The target is the hemin binding protein Hbp from Legionella.

Target sequence: MKFKSLLTTLIASSAISLSAHAIPLHNPLVCPKAQDIKAEGLFMGYHVFMGLYFTVKQSHYNTEHNWLFGIGPIDADNEEEALNKGRALLPKLSGNPVPGKITKNEWGCAYTINQDYLAVAVLADDAPSPLKLKQFFKAQG

Starting minibinder: MTEKQREIARKAFRLSILAYKRYIETGDYEAYLKELRKAFRVMKKEKVKKSQIQDFLYFFNEFFGFIDDDELDILAD

The predicted pose of the binder on its target:
């Protein structure tokens, strides 16, 4: 209960900002351009389940926000193989998405490679979701 | 798990990711649940333990979290 009271206090402090200084309730979200994602490449392979991987990179991609981009599921025997396969898929990346809900709590951008792959960028400004994925990748590595 | 059960679980996980892809493209939540139910039915038929199916679903939903825990439990049954 004290946790919720502290959160309420922080919100009340923000209410002063709402009255005086009409910052938009949130900046309009713009998805990374597929070209900017392709230009930066992929950083690592992440083992998800029984030889299925996602290949990922975190970047702003010339936007106002930090994003975790990933391609999967990729069949591989190890992280290096997965990353090589993800890098081979990356040139096929296309789409000009707008941000949408990709989980109950996360905004993201859905791109196209083909029917066999998911390609998404997840909004990563909030530490819990992207940090959880990064910690999960480190635990596998 | 037996090797056959592992292959079925792997296929179910791949199919679940592709069902999720279709869900974020279409917004059709009921179709998504139907695809997930179909993907896991074969695991149940091949006698994968309920606890392993639950672990699988909770793990999957951690990454692709659109499903309430109550609905995950129903899917695992």

All structures and outcomes here are computed predictions, not experimental measurements.

## Mutant 1: R10I+F66Y

The starting minibinder is our working design until a mutant improves on it. Its R10 lies against target M50 and L52, hydrogen bonds to the M50 backbone and forms a salt bridge with D75. Binder F66, in a loop, covers target K101 through K104.

Judged against the working design, the R10I+F66Y mutant's predicted hold on the target is looser, so we drop it. Isoleucine keeps the nonpolar contacts but cannot make the polar ones. Y66 reaches only target T103 and K104, and binder G65 loses its backbone hydrogen bond to K104. The loosened loop may be the cost, though the two changes cannot be separated here.

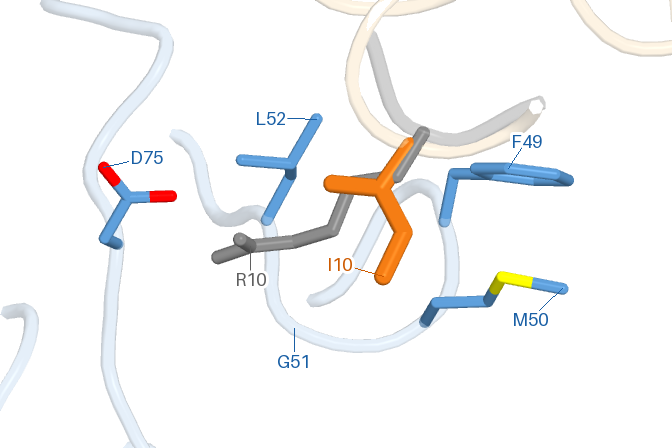
R10I beside target M50, L52 and D75, with the old side chain gray, the new one orange and target residues blue. These views use one predicted model apiece and draw its polar contacts as dashes; the text follows the consensus of the predictions, so the two can differ.

## Mutant 2: A9S+I17E

Both positions are on the binder's first helix. A9 touches target F49, while I17 sits among target F54, P73 and L118.

Bottom line on A9S+I17E: much poorer predicted binding. The binder shifts, and although S9 gains a hydrogen bond to the target's M50 backbone, E17 keeps only L118. A carboxylate is costly to bury among nonpolar side chains, which makes I17E the likelier culprit.

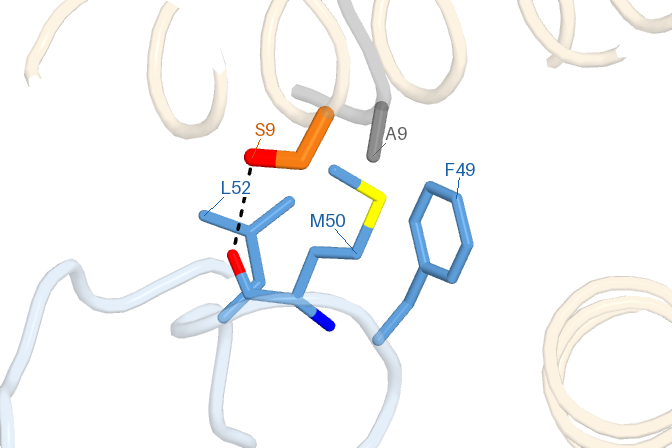
A9S near target F49, M50 and L52, with the old binder laid onto the new pose.

## Mutant 3: F13M+L18E

Binder F13 spreads its ring across target V48, F49 and L52, and binder L18 leans on target D116.

Swap in F13M+L18E and the binder is predicted to end up much weaker. M13 reaches only L52, and E18 leaves the target. Methionine probably cannot cover this patch as a broad ring does, and glutamate may be repelled by D116.

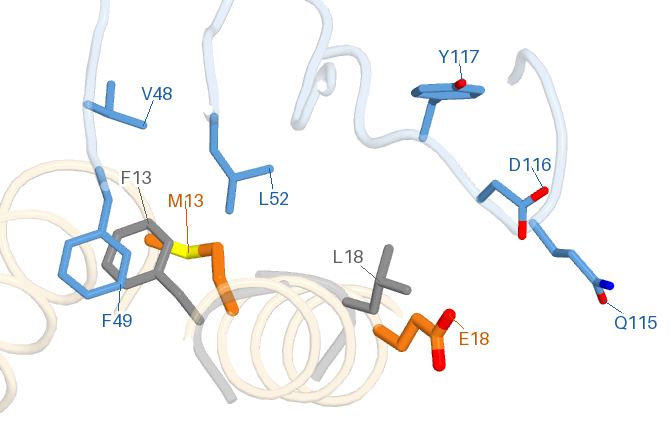
F13M+L18E with target V48, F49, L52 and D116.

## Mutant 4: F13R+R14F+I17Y+I67H

Binder F13 and I17 cover the target's nonpolar patch from V48 to L118. Binder R14 touches target L52 and P73 and pairs with D75, while loop residue I67 only grazes target K104.

Against the working design, this mutant's predicted hold is far looser. It cannot be placed reliably on the target, so there are no new contacts to read. A charge in the nonpolar patch, a lost salt bridge and extra bulk at 17 could each contribute.

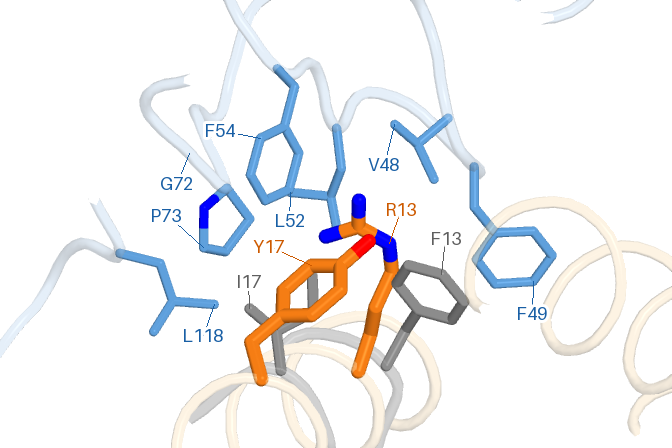
F13R+I17Y among target V48, F49, L52, F54, P73 and L118.

## Mutant 5: R10P+E62Y

Binder R10 engages target M50, L52 and D75. E62, on the binder's third helix, makes no lasting contact.

Bottom line on R10P+E62Y: poorer predicted binding. P10 keeps only M50, Y62 finds target P128, and the binder moves, losing the backbone bond between its G65 and target K104. Proline lacks the amide hydrogen a helix needs, so it may distort the first helix.

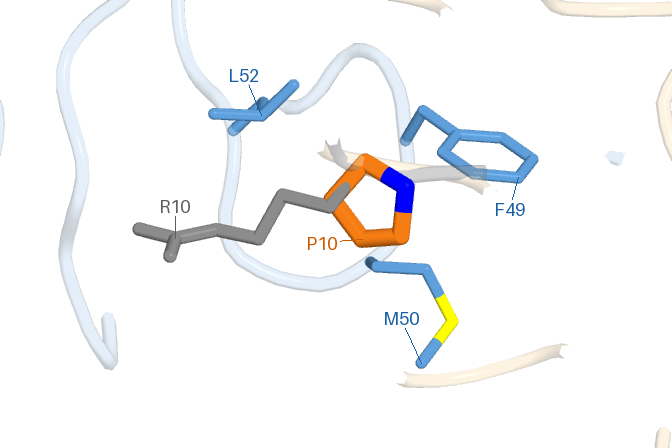
R10P near target F49, M50 and L52, with the old binder laid onto the new pose.

## Mutant 6: A9G+Y20R

Binder A9 rests on target F49. Binder Y20 lies against target I102 and L118 and hydrogen bonds to the I102 backbone.

With A9G+Y20R swapped in, we expect a much weaker binder. No dependable bound arrangement emerges. Glycine tends to destabilize helices, and arginine brings a charge to nonpolar neighbors, so either change could be responsible.

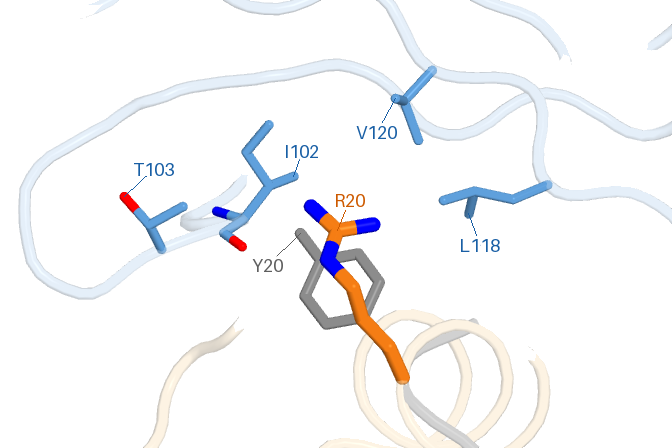
Y20R near target I102, L118 and V120, with the mutant laid onto the earlier design's pose.

## Mutant 7: I17L+E62L

Binder I17 nestles against target F54, P73 and L118, while binder E62 is free of the target.

Judged against the working design, the I17L+E62L mutant's modelled hold is far looser. L17 keeps the same partners and L62 gains target L133 and F136, but the binder shifts. Its L18 and K21 let go of target D116 and Y117, and its Y20 loses the hydrogen bond. Either leucine's different shape or the new contact at 62 may pull the helix out of place.

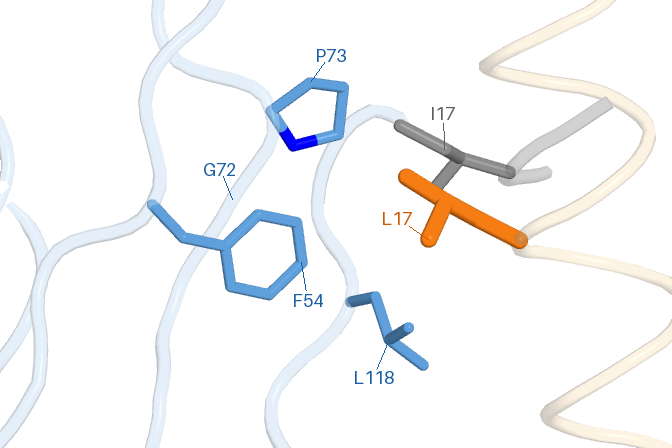
I17L among target F54, G72, P73 and L118.

## Mutant 8: R14H+K21T

Binder R14 reaches over target L52 and P73 to D75. Binder K21 lays its long side chain along target Y117 and L118.

Bottom line on R14H+K21T: much poorer predicted binding. The modelled complex is too uncertain to interpret. Both replacements are shorter, and histidine is mostly uncharged, so lost reach and a lost salt bridge are plausible causes.

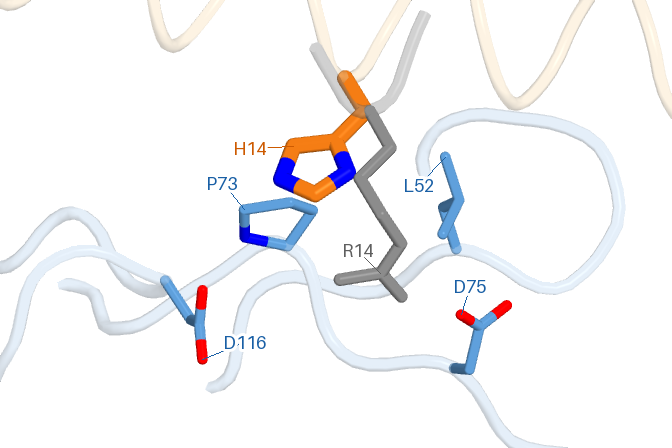
R14H near target L52, P73, D75 and D116.

## Mutant 9: A9Y+Y20L+E62I+D68A

Binder A9 touches target F49, and Y20 grips target I102 and L118. Binder E62 has no partner, while D68 forms a salt bridge with target K104.

Swap in these four and the binder is predicted to be much weaker. Y9 adds target M50, but L20 keeps only L118, and neither I62 nor A68 engages the target. Binder G65 also loses its bond to K104. Leucine cannot reproduce tyrosine's hydrogen bond, which may matter, but no single change is isolated.

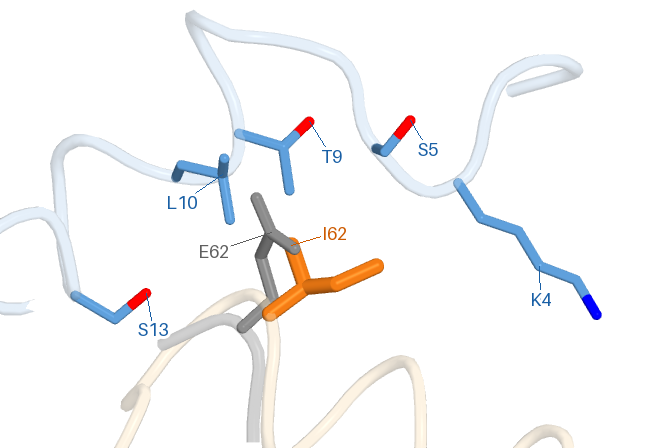
E62I with target K4, S5, T9, L10 and S13, the old binder laid onto the new pose.

## Mutant 10: R14H+L18N

These binder residues are one helical turn apart. R14 meets target L52, P73 and D75, and L18 meets target D116.

Compared with the working design, the R14H+L18N mutant's predicted hold is far looser. H14 keeps its neighbors but offers D75 a hydrogen bond in place of a salt bridge. N18 only brushes target Q115, and the binder settles differently. As in mutant 8, histidine looks like a poor substitute, though losing the leucine may also count.

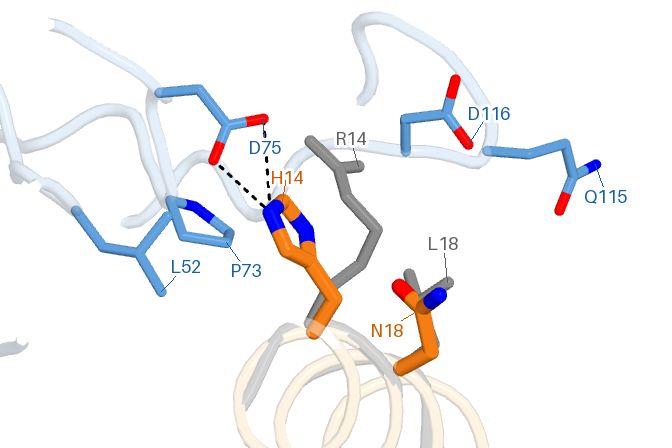
R14H+L18N near target L52, P73, D75, Q115 and D116, with the old binder laid onto the new pose.

## Mutant 11: I17M+L18Y+E62L+F66G

Binder I17 touches target F54, P73 and L118, and L18 touches D116. Binder E62 is unengaged, and F66 covers target K101 through K104.

Bottom line on this set: much poorer computed binding. Y18 gains hydrogen bonds to the target's Q115 and D116 backbone, but M17 loses P73, and L62 and G66 merely skim the surface. The binder moves, and its Y20 loses both the hydrogen bond and target L118. The new polar contacts apparently cannot repay the lost packing.

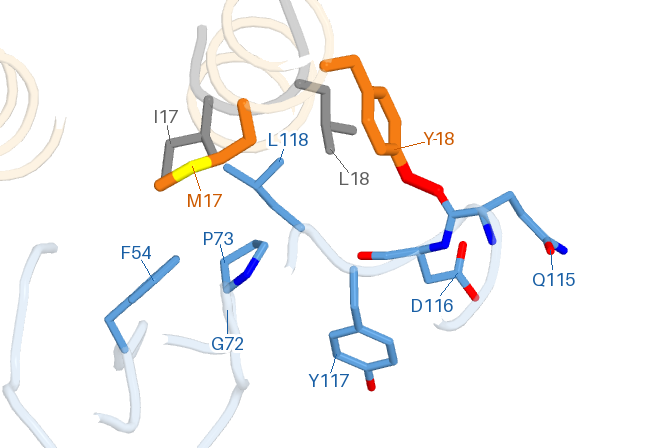
I17M+L18Y with target F54, P73, Q115, D116 and L118.

## Mutant 12: F13K+R14H+F63L+F64H

Binder F13 covers target V48, F49 and L52, and R14 pairs with D75. On the binder's third helix, F63 touches target L133, and F64 touches F54 and L118.

Make these four changes and the binder is expected to end up much weaker. The prediction finds no trustworthy placement. The charge at 13 and the histidine at 14 echo earlier losses, so we learn little about 63 and 64.

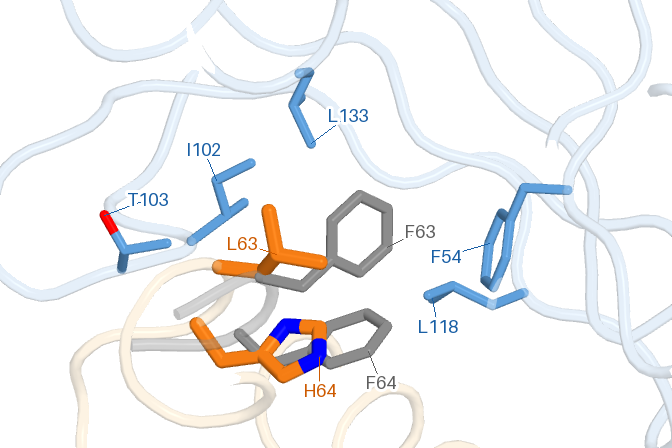
F63L+F64H near target F54, L118 and L133, with the mutant laid onto the earlier design's pose.

## Mutant 13: E62Q+F63I

Binder E62 has no steady partner, and its neighbor F63 rests against target L133.

Judged against the working design, the E62Q+F63I mutant's predicted hold is firmer, and it becomes the new working design. Q62 remains unengaged, and I63 only grazes target V48 and T103. Binder Y20 keeps its hydrogen bond but no longer presses against target I102. These contacts do not explain the gain. Removing a charge or trimming a bulky ring may help the third helix settle.

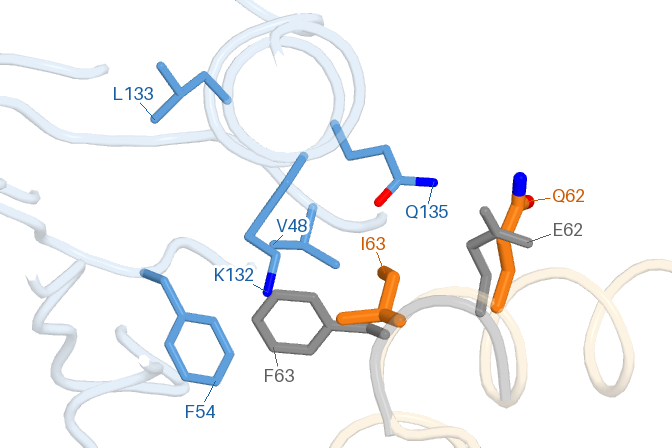
E62Q+F63I near target V48, F54, K132, L133 and Q135.

## Mutant 14: Y20W+Y29E

Binder Y20 now touches target L118 and hydrogen bonds to the I102 backbone. Y29, on the binder's second helix, makes no target contact.

Bottom line on Y20W+Y29E: much poorer predicted binding, so we drop it. W20 keeps the hydrogen bond and touches both I102 and L118, while E29 stays off the target. However, binder F64 loses target F54, and binder F66 loses K101. The larger ring may crowd these binder neighbors out of position.

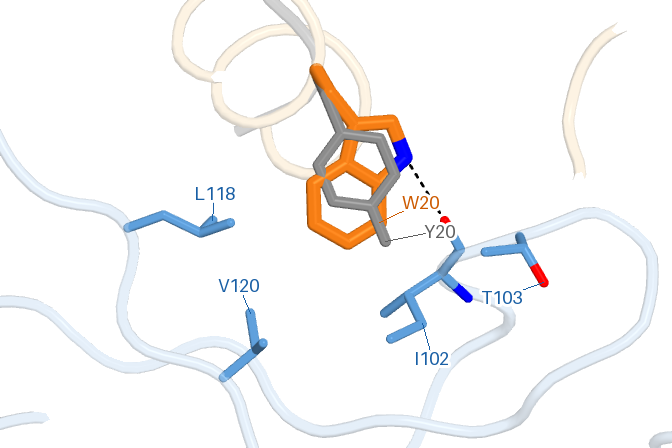
Y20W beside target I102, T103, L118 and V120.

## Mutant 15: Y23F+Y29E+Q52A+F64L

Binder Y23, Y29 and Q52, one on each helix, have no lasting target contacts. Binder F64 touches target F54 and L118.

Swap in Y23F+Y29E+Q52A+F64L and the binder is predicted to end up stronger, so all four join the working design. F23 and E29 remain unengaged, A52 brushes target F49 and M50, and L64 brushes T103 and K104. Binder R6 gains a hydrogen bond to the M50 backbone and binder D55 reaches target Q140, while binder G65 and D68 release K104.

A subtle repacking may be responsible, but no single change earns the credit. Since Y29E is tolerated here, Y20W is the likelier cause of mutant 14's loss.

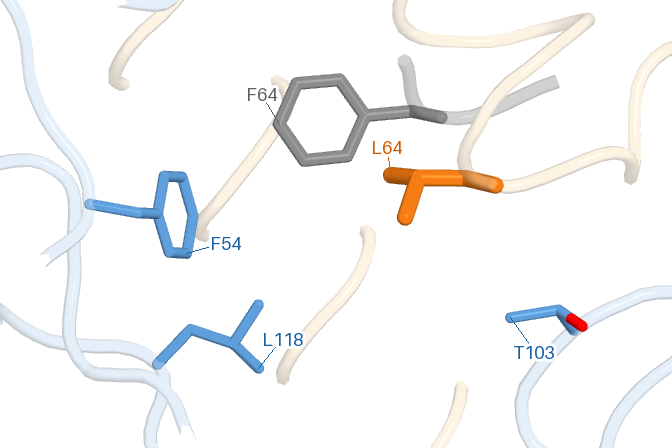
F64L near target F54, T103 and L118.

## Mutant 16: R6Y+N61S

Binder R6 lies against target M50 and hydrogen bonds to its backbone. Binder N61 does not engage the target.

The R6Y+N61S mutant's predicted hold is neither firmer nor looser than the working design's, so we keep neither change. Y6 reproduces both interactions with M50, and S61 stays unengaged. Position 6 seems to need reach and a hydrogen bond donor more than a charge.

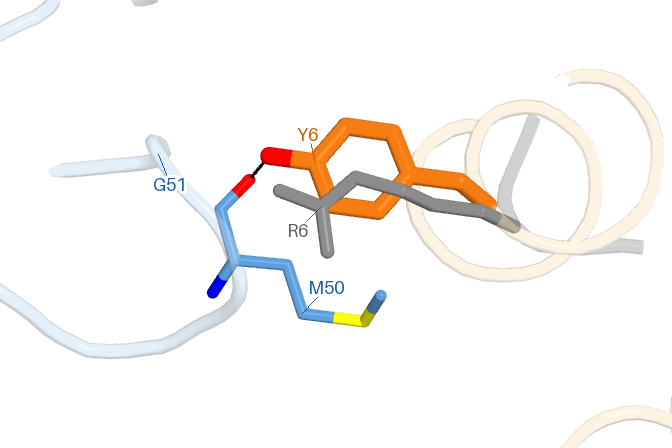
R6Y beside target M50 and G51.

## Mutant 17: L64F+I67L

Binder L64 lightly touches target T103 and K104, and binder I67 now has no steady contact.

Bottom line on L64F+I67L: predicted binding essentially unaffected, and the working design stays. The restored F64 regains target L118, binder F59 loses target F137, and L67 stays free. Either nonpolar residue appears acceptable at 64, which suggests that F64L alone does not account for mutant 15's gain.

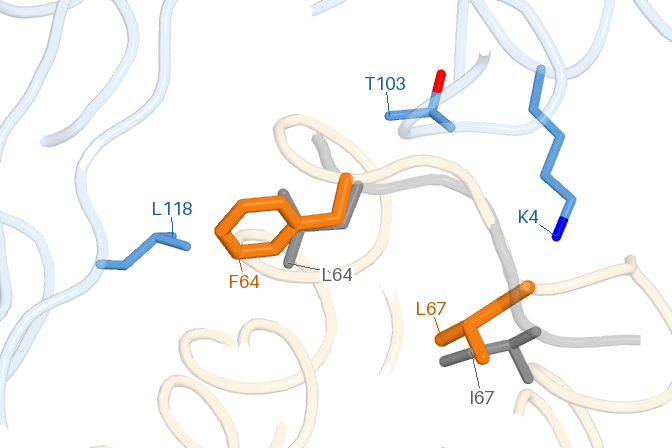
L64F+I67L near target K4, T103 and L118.

## Mutant 18: R10V+I63R

Binder R10 touches target M50, bonds to its backbone and pairs with D75. In the current design, binder I63 rests against target F136 and F137.

Swap in R10V+I63R and the binder is predicted to bind much like the working design, which we retain. V10 touches target M50 and L52 without polar bonds, and R63 keeps F136. Unless the changes offset each other, R10's salt bridge is dispensable here. That casts more suspicion on F66Y in mutant 1, although the background differs.

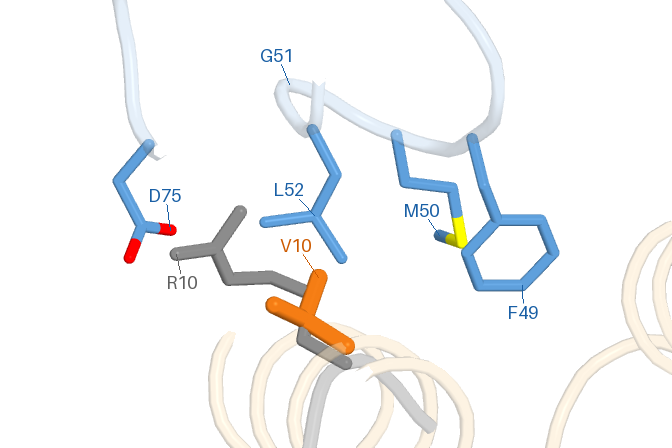
R10V beside target F49, M50, L52 and D75.

## Mutant 19: A52T+L57F+I63V+I67L

Binder A52 grazes target F49 and M50, and I63 touches target F136 and F137. Binder L57 and I67 have no steady partners.

Judged against the working design, this mutant's predicted hold is about the same, so it is not adopted. T52 settles against F49, V63 only skims target T103, and F57 and L67 remain unengaged. The binder shifts, and its R6 loses the hydrogen bond to target M50. These positions probably lie at the forgiving margin of the interface.

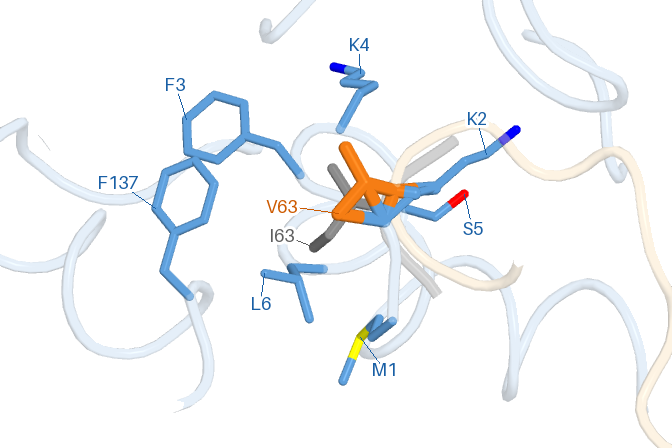
I63V with target M1 through L6 and F137.

## The resulting design

The best design overall is mutant 15, which differs from the start by Y23F+Y29E+Q52A+E62Q+F63I+F64L. It is predicted to bind better than the starting minibinder, with a confidently modelled interface.

Final sequence: MTEKQREIARKAFRLSILAYKRFIETGDEEAYLKELRKAFRVMKKEKVKKSAIQDFLYFFNQILGFIDDDELDILAD

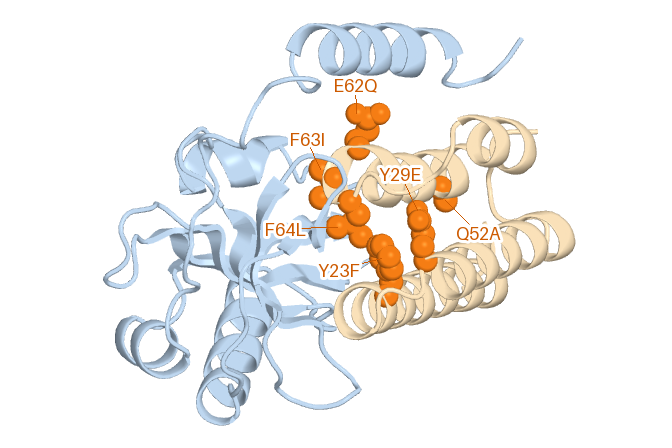
The final complex, with the target pale blue, the binder pale orange and side chains that differ from the start as orange spheres.

## What Hbp wants from a binder

The predictions favor a first helix that fits closely over the target's nonpolar strand residues. They favor a broad ring at binder F13 for target V48, F49 and L52, and a branched aliphatic side chain at I17 for F54, P73 and L118. Around this core, they favor R14's long, charged reach to target D75 and Y20's ring and hydrogen bond near target I102. Small A9, nonpolar L18, long K21 and the loop's F66 also look worth keeping. Every mutant that alters one of these positions has weaker predicted binding, although each carries several changes, so individual roles remain inferences.

There is more freedom elsewhere. Binder position 6 accepts arginine or tyrosine, 10 accepts arginine or valine, 63 accepts varied side chains, and 64 accepts leucine or phenylalanine. The predicted gains come from changes at the margin or away from the target, with the core residues left intact.

The predictions argue against charges at binder 13 or 17, an acid facing target D116, histidine at 14, proline within the first helix, and replacing Y20 with even another aromatic ring. They also warn against trusting a new contact for its own sake, since an added hydrogen bond can accompany much weaker predicted binding when the rest of the interface slips.